# Tuning a minibinder against RuvC

Our target is the bacterial crossover junction endodeoxyribonuclease RuvC.

Here is the target sequence: MMRVLGIDPGSETTGWGVVEGDGRRYHLIEYGTVKAPARERFSARLLKISDGLEEIIARLQPDACSIEEAFYATNVKVALKLGQVRGVALLVAERAGVEIFEYSPRLVKQTVVGYGNAEKHQVQEMVRVLLNLREVPQPHDAADALALAICYFHHAGISQKVLAAEARVKPSPSVTATRRRIPR

And here is the 71-residue minibinder we start from: ESEIERMLRLVEEGKIEPSPGTEALIRRLAEYERAARSRGLTPEERREYRELMEIYEANKKENYFVLREAQ

Predicted structure:
Amino acid sequence: MMRVLGIDPGSETTGWGVVEGDGRRYHLIEYGTVKAPARERFSARLLKISDGLEEIIARLQPDACSIEEAFYATNVKVALKLGQVRGVALLVAERAGVEIFEYSPRLVKQTVVGYGNAEKHQVQEMVRVLLNLREVPQPHDAADALALAICYFHHAGISQKVLAAEARVKPSPSVTATRRRIPR
Amino acid sequence: ESEIERMLRLVEEGKIEPSPGTEALIRRLAEYERAARSRGLTPEERREYRELMEIYEANKKENYFVLREAQ
Repeated sequence: MMRVLGIDPGSETTGWGVVEGDGRRYHLIEYGTVKAPARERFSARLLKISDGLEEIIARLQPDACSIEEAFYATNVKVALKLGQVRGVALLVAERAGVEIFEYSPRLVKQTVVGYGNAEKHQVQEMVRVLLNLREVPQPHDAADALALAICYFHHAGISQKVLAAEARVKPSPSVTATRRRIPR
Repeated sequence: ESEIERMLRLVEEGKIEPSPGTEALIRRLAEYERAARSRGLTPEERREYRELMEIYEANKKENYFVLREAQ
């Protein structure tokens, strides 16, 4: 059984979610947020995020952590703040000996919904479906974090399979069970 | 037999390997279709069926041909 912590970094609200399973079957353990009010100095907010994630890891004992891959945003100030929060999350996980995995927004959408251009609300609804829940996890930052944890169960084996096979063709994250053609 | 029921049969027979999201959609939609024929659906179930079918149709546009080839 693997226990995976998903983290959705946010400067005011950082979403987290823990899923446990054995590759094809997984279930929800717990989810929530770490809040760091915008009125506080940014350095103090980072400390709150660090302390919150450290507590979660100590209590729930995840084996791995899934976090969204860094990508460029059009707003530089927002991107820098999110980068700092992401850096805190990575440091906390690394210090705790938790193995870190990163997944792109497109791969998360492809995995959880079935196509890479899915809307965020579709990702959140499919998190509910995949975890067999009655309601979409709230706040949506937690649902987004759970989507990252789900990605671990569907992609860690693909990476290992490619490395073990010494594959001559790189695997495509978008190729799972379907291929696109014009309808007949 | 509906399209959803056919897709579920293909998944269970191992003839297609949809993404995790697509497989979950097929399974949940098939459950609702069976319930609709037997006991009927609650308003909440009808709303979920419509929502999930919308996601399935968007998914199908992106991936339709691979499912057909696996037959």

Every structure and every change in binding you will meet is a computational prediction, and none is confirmed by measurement.

## The binder's tail and helices

Our first candidate sits in the loop after the binder's helix 3. Were the binder to take on a swap of tyrosine 64 to asparagine, the predicted result would be an improvement in binding. Neither side chain holds a steady contact with the target here, so the contacts give us no explanation. The binder does shift its pose, which may mean the effect is indirect. We keep Asn64, and this design becomes the running best.

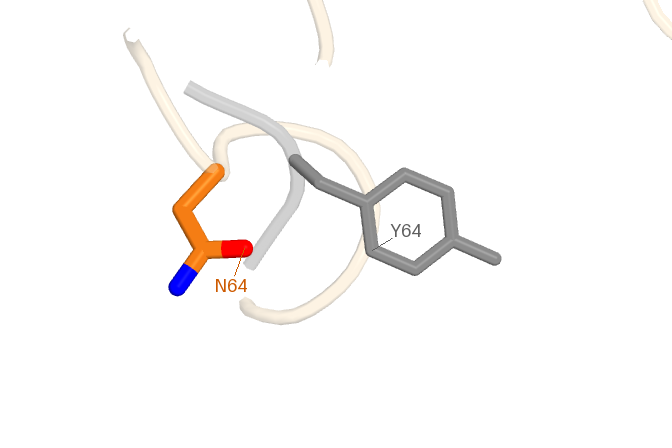
Tyrosine 64 to asparagine has no target residue near enough to draw; in these close-ups the old side chain is gray, the new one orange, and any target residues blue. Only one of the repeated predictions is pictured each time, with dashes for its possible hydrogen bonds; the text goes by what most predictions agree on, which may be fewer bonds.

Once we introduce leucine 25 to alanine in helix 2 and alanine 58 to threonine in helix 3, the design is predicted to become a tighter binder. Both positions keep their partners: 25 rests against the target's Met126, and 58 against its Tyr115. But the pose moves again. The binder's Arg28 now reaches the target's Val129, its Ile55 meets Val113, and its Glu51 hydrogen bonds to His121, while its Glu62 leaves Tyr115. Perhaps the smaller side chain at 25 lets the helices settle differently, though we cannot separate the two swaps. Both go forward.

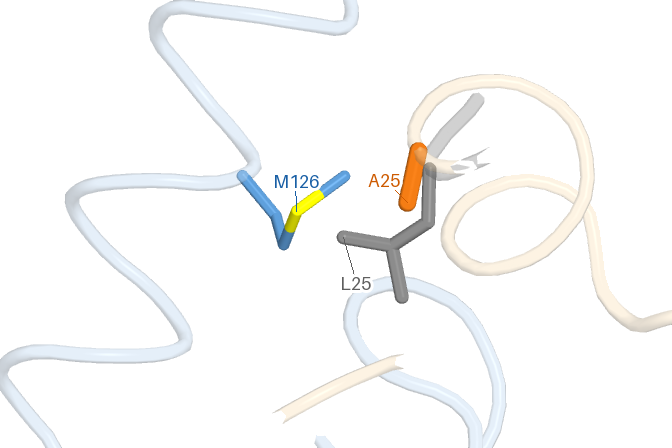
Leucine 25 to alanine appears beside the target's Met126, with the old binder laid onto the new pose.

With alanine 35 to isoleucine in helix 2 and glutamate 51 to phenylalanine in helix 3, the binder is predicted to rank above the running best. Position 35 has no steady target contact before or after, so look at 51. The glutamate had its hydrogen bond to the target's His121, but it also put a negative charge next to the target's Glu125. Phenylalanine gives up the bond, removes the repulsion, and lays its ring against Gln122, Glu125 and Met126. That is a plausible source of the gain, although Ile35 may contribute too. Elsewhere, the binder's Ala24, Arg28 and Ile55 lose packing against Leu130, Val129 and Met126, respectively. We carry both swaps forward.

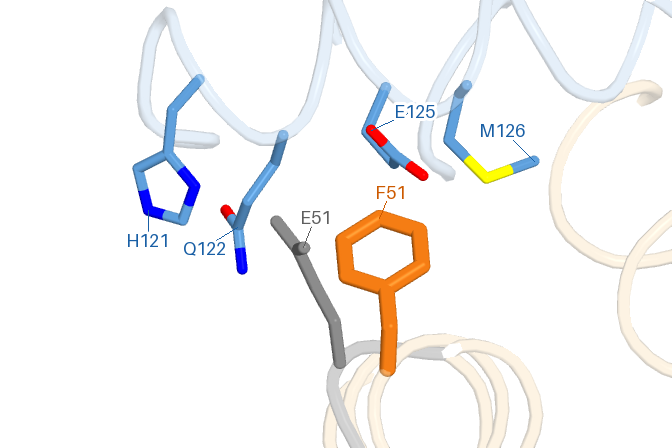
Glutamate 51 to phenylalanine is shown among the target's His121, Gln122, Glu125 and Met126.

## Helix 3 and the loop beyond it

Were the binder to take on arginine 47 to lysine in helix 3, we would expect essentially no change in binding. One positive side chain replaces another, and neither engages the target steadily. The running best keeps its arginine.

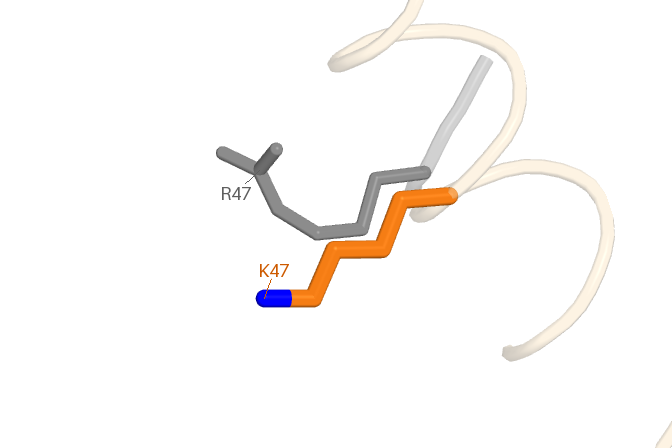
Arginine 47 to lysine is shown with no target residue close enough to draw.

Once isoleucine 55 to asparagine and glutamate 62 to leucine are introduced, both in helix 3, the model makes this a weaker binder. Ile55 was packed against the target's Val113 and Gln122, and asparagine trades that for a hydrogen bond to the Val113 backbone. Position 62 goes from no steady contact to lying against the target's Tyr115. The binder's Glu17 also gains a salt bridge to the target's Arg24, and its Glu48 is no longer close to Glu125. All that sounds attractive, so the cost may lie in putting a polar amide where a hydrophobic side chain fitted. With two swaps, that remains an inference. We keep neither.

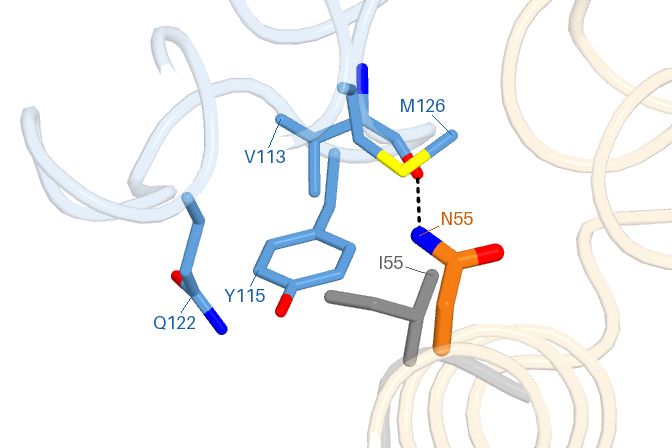
Isoleucine 55 to asparagine is shown with the target's Val113, Tyr115, Gln122 and Met126.

Now we move out along the tail. With arginine 68 to methionine, the binder likely ranks alongside the running best. The positive charge goes, but neither residue has a lasting partner on the target. We stay with arginine.

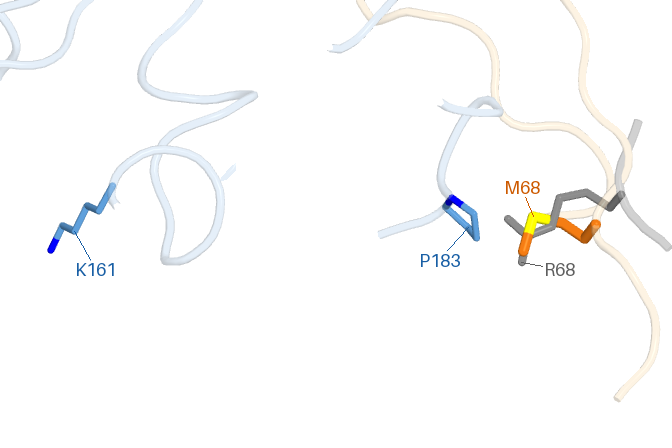
Arginine 68 to methionine is shown with the target's Lys161 and Pro183.

Were the binder to take on arginine 68 to alanine instead, the computed result would again be no real change in binding. Most of the side chain is gone, and there was no steady contact to lose. The running best stands.

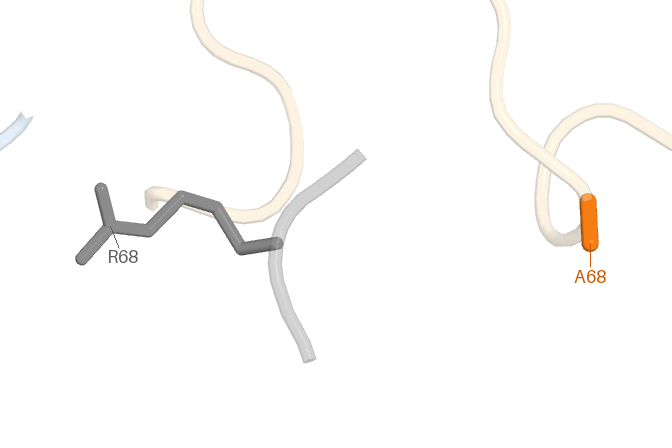
Arginine 68 to alanine is shown with the old binder laid onto the new pose and no target residue within drawing range.

Once we introduce leucine 52 to lysine and glutamate 62 to aspartate in helix 3, the design is predicted to become a far weaker binder. No reliable pose emerges, so we can only reason from the old contacts. Glu62 had no steady partner, while Leu52 just grazed the target's Met126 and Val129. A charge beside those hydrophobic residues could be costly, since it would have to shed water with little in return. The aspartate may share the blame, and both swaps are dropped.

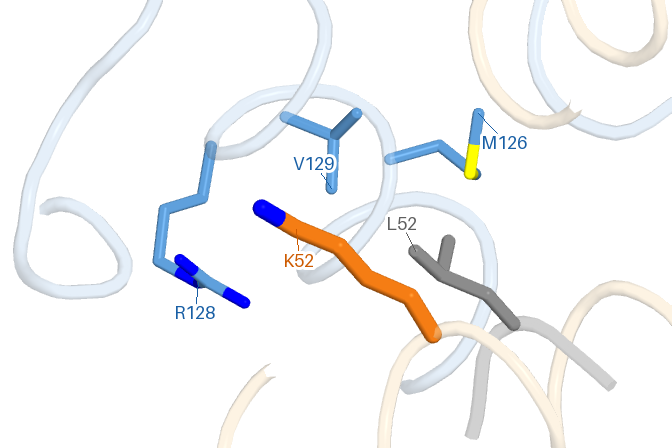
Leucine 52 to lysine is shown near the target's Met126, Arg128 and Val129.

## Around the target's Arg128 and Val129

With glutamate 48 to glutamine in helix 3, the binder likely ranks level with the running best. Glu48 forms a salt bridge with the target's Arg128, but also sits near the like charge of its Glu125. Neutral glutamine keeps a hydrogen bond to Arg128 and escapes the repulsion, so the two effects may cancel. Glutamate stays.

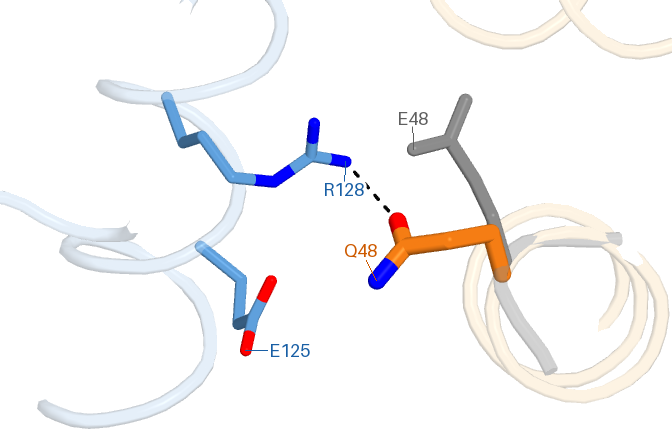
Glutamate 48 to glutamine is shown with the target's Glu125 and Arg128.

Were the binder to take on glutamate 48 to aspartate, the predicted result would be a loss of binding. The salt bridge to the target's Arg128 remains, as does the nearby charge of Glu125, so the contacts alone do not explain it. Aspartate is one carbon shorter and less comfortable in a helix. Since glutamine is tolerated, reach or helix stability may matter more here than charge. We leave this swap behind.

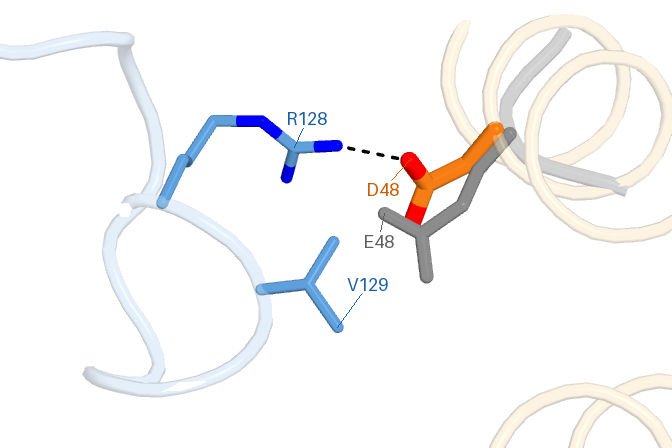
Glutamate 48 to aspartate is shown with the target's Arg128 and Val129.

Once arginine 28 to lysine in helix 2 and leucine 52 to glutamate in helix 3 are introduced, we get a far weaker binder in the prediction, with no dependable pose. Arg28, though close to the target's positive Arg128, was hydrogen bonding to Asn132 and the backbone of Val129, and lysine may struggle to span both. Meanwhile position 52 again brings a charge toward Met126 and Val129. Both signs of charge there have now accompanied a large predicted loss, but each time with a second swap. Neither change is kept.

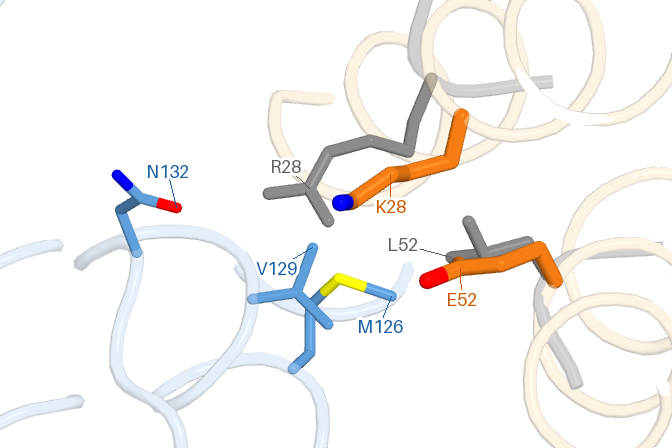
Arginine 28 to lysine and leucine 52 to glutamate are shown with the target's Met126, Val129 and Asn132.

With glutamate 48 to glutamine and arginine 68 to glutamate, the binder is expected to rank about even with the running best. Gln48 again replaces the salt bridge to the target's Arg128 with a hydrogen bond, and the binder's Ala24 picks up packing against Leu130. Position 68 still has no steady contact, even with its charge reversed. The running best is unchanged.

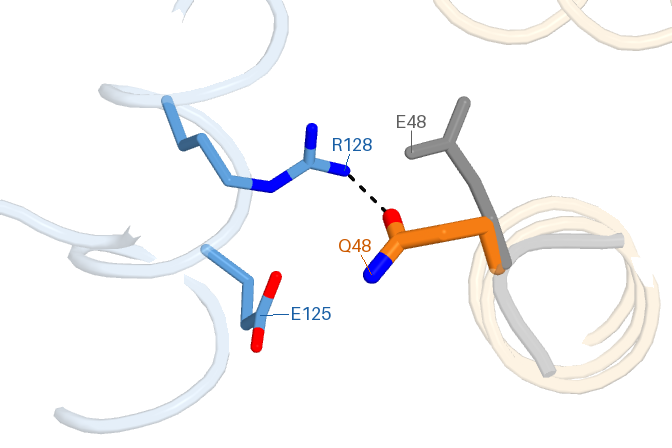
Glutamate 48 to glutamine appears beside the target's Glu125 and Arg128.

Were the binder to take on arginine 28 to tyrosine along with glutamate 48 to aspartate, the modelled result would be a loss of binding. Tyrosine leans on the target's Val129 but gives up arginine's hydrogen bonds to that residue's backbone and to Asn132. Asp48 keeps the salt bridge to Arg128, and the binder's Glu44 gains one to Arg134. Remember that Asp48 lowers predicted binding on its own, so we cannot say whether the tyrosine hurts. We take neither.

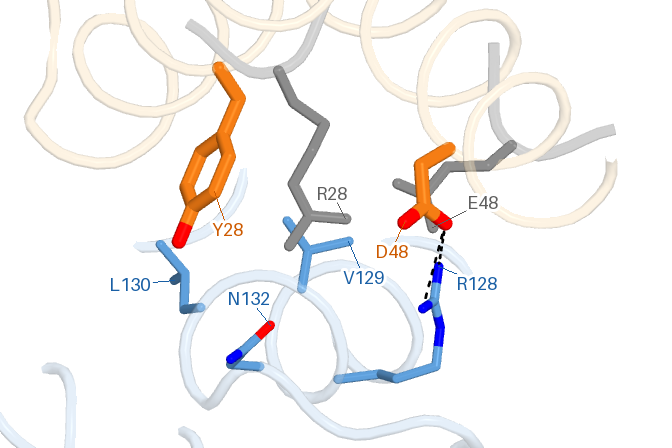
Arginine 28 to tyrosine and glutamate 48 to aspartate are shown with the target's Arg128, Val129, Leu130 and Asn132.

## The start of helix 2 and its neighbors

Once we introduce alanine 24 to valine and phenylalanine 51 to glycine, the design is computed to be a far weaker binder. Ala24 only brushed the target's Val129 and Leu130, and valine packs more fully against Leu130. The binder's Ile55 also regains Met126. But glycine gives up all the ring's packing on Gln122, Glu125 and Met126, and it tends to loosen a helix. The backbone hydrogen bond between the binder's Gly21 and the target's Thr111 disappears as well. Losing the ring is the natural suspect, though valine could also be crowding its corner. Both are discarded.

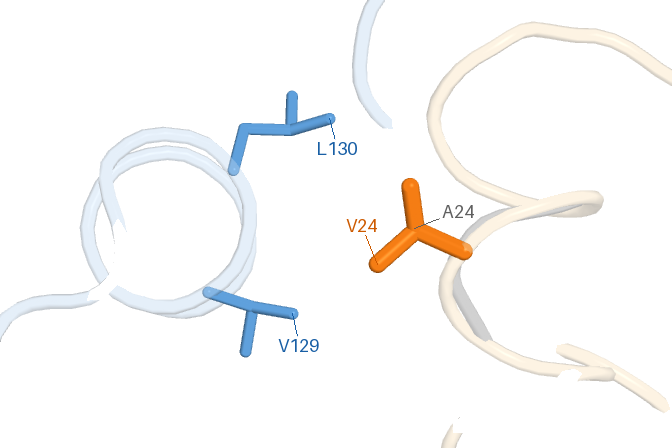
Alanine 24 to valine is shown with the target's Val129 and Leu130, the old binder laid onto the new pose.

With alanine 24 to serine and glutamate 62 to lysine, the binder likely ranks below the running best. Serine makes the same faint contact with the target's Val129 and Leu130 as alanine. Lys62 gains packing on Tyr115, and the binder's Glu48 is no longer near Glu125, so nothing in the contacts clearly accounts for the drop. A hydroxyl may suit that hydrophobic corner poorly, or Glu62 may matter indirectly. We keep the running best.

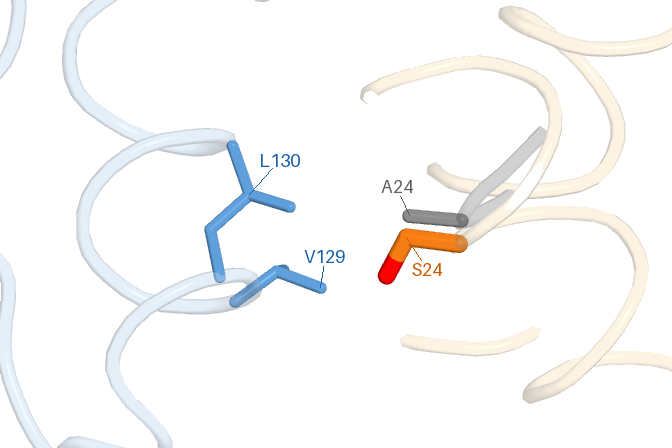
Alanine 24 to serine is shown beside the target's Val129 and Leu130.

Were the binder to take on threonine 22 to alanine in helix 2, the predicted result would be an improvement in binding. Notice that this removes a hydrogen bond to the backbone of the target's Val113, leaving only a light touch on that residue. The contacts therefore do not explain the gain. Alanine is smaller and favors a helix more than threonine does, which might help this stretch sit against the target. Ala22 joins the running best.

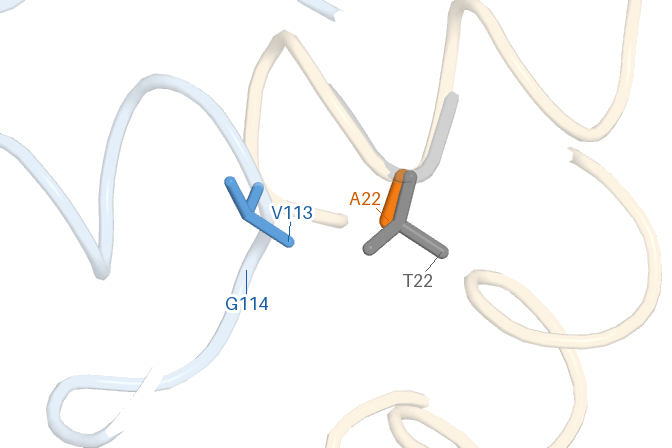
Threonine 22 to alanine is shown with the target's Val113 and Gly114.

Once alanine 22 to valine and leucine 52 to tyrosine are introduced, the design is predicted to become a far weaker binder. Val22 now presses on the target's Gly114, and Tyr52 on its Val129, where the old residues made only slight contacts. The pose shifts, bringing the binder's Pro20 onto Leu130 and its Ile55 onto Met126. In exchange, Glu48 loses its salt bridge to the target's Arg128, Ile55 leaves Gln122, and Asn59 loses its hydrogen bond to the Val113 backbone. Extra bulk at either position may be levering the binder out of place. We keep neither swap.

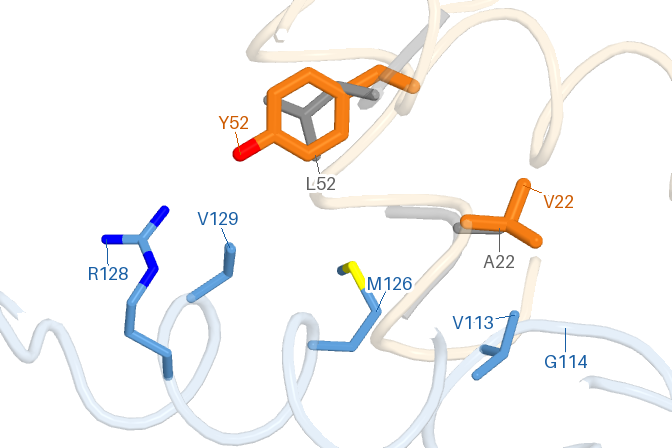
Alanine 22 to valine and leucine 52 to tyrosine are shown with the target's Val113, Gly114, Met126, Arg128 and Val129.

## The interface as a whole

Our best design overall is the candidate that introduced Ala22, which also carries Ala25, Ile35, Phe51, Thr58 and Asn64. It is predicted to bind far better than the starting design, and its interface is modelled with confidence.

Here is its sequence: ESEIERMLRLVEEGKIEPSPGAEAAIRRLAEYERIARSRGLTPEERREYRFLMEIYETNKKENNFVLREAQ

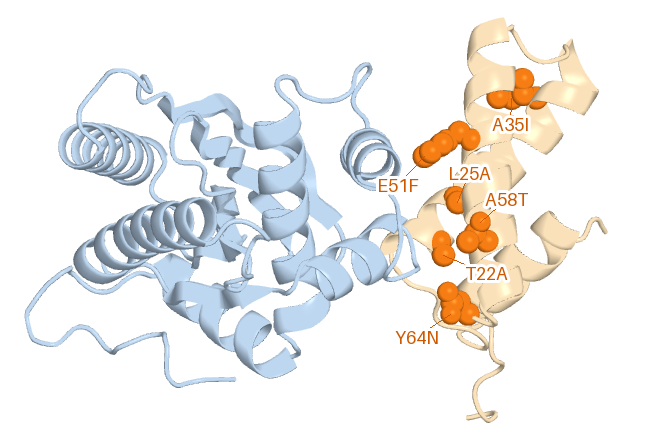
The whole final complex shows the target in pale blue and the binder in pale orange, with side chains that differ from the start as orange spheres.

So what does RuvC want from a binder? The predictions favor hydrophobic side chains along helix 3: an aromatic ring at 51 against the target's Gln122, Glu125 and Met126, and isoleucine at 55 against Val113 and Gln122. The target's Val113 to Tyr115 stretch offers backbone for polar groups. In the final model, the binder's Asn59 hydrogen bonds to Val113 and Asn64 to Gly114, while Thr58 and Asn59 rest on Tyr115.

At the start of helix 2, the predictions favor compact residues. The binder's Pro20 sits against the target's Thr111 and His154, Gly21 bonds backbone to backbone with Thr111, and alanine is preferred to threonine at 22. Acidic side chains meet the target's arginines, with the binder's Glu17 and Glu23 pairing with Arg24, and its Glu48 with Arg128. Glutamine serves about as well at 48, and positions 47 and 68 tolerate the swaps tried.

The clearest thing to avoid is aspartate at 48. The other warnings come from paired swaps and are less certain: charge or extra bulk at 52, glycine at 51, a polar side chain at 55, and valine at 22. Replacing Ala24, Arg28 or Glu62 also came only with predicted losses, always in company with another swap.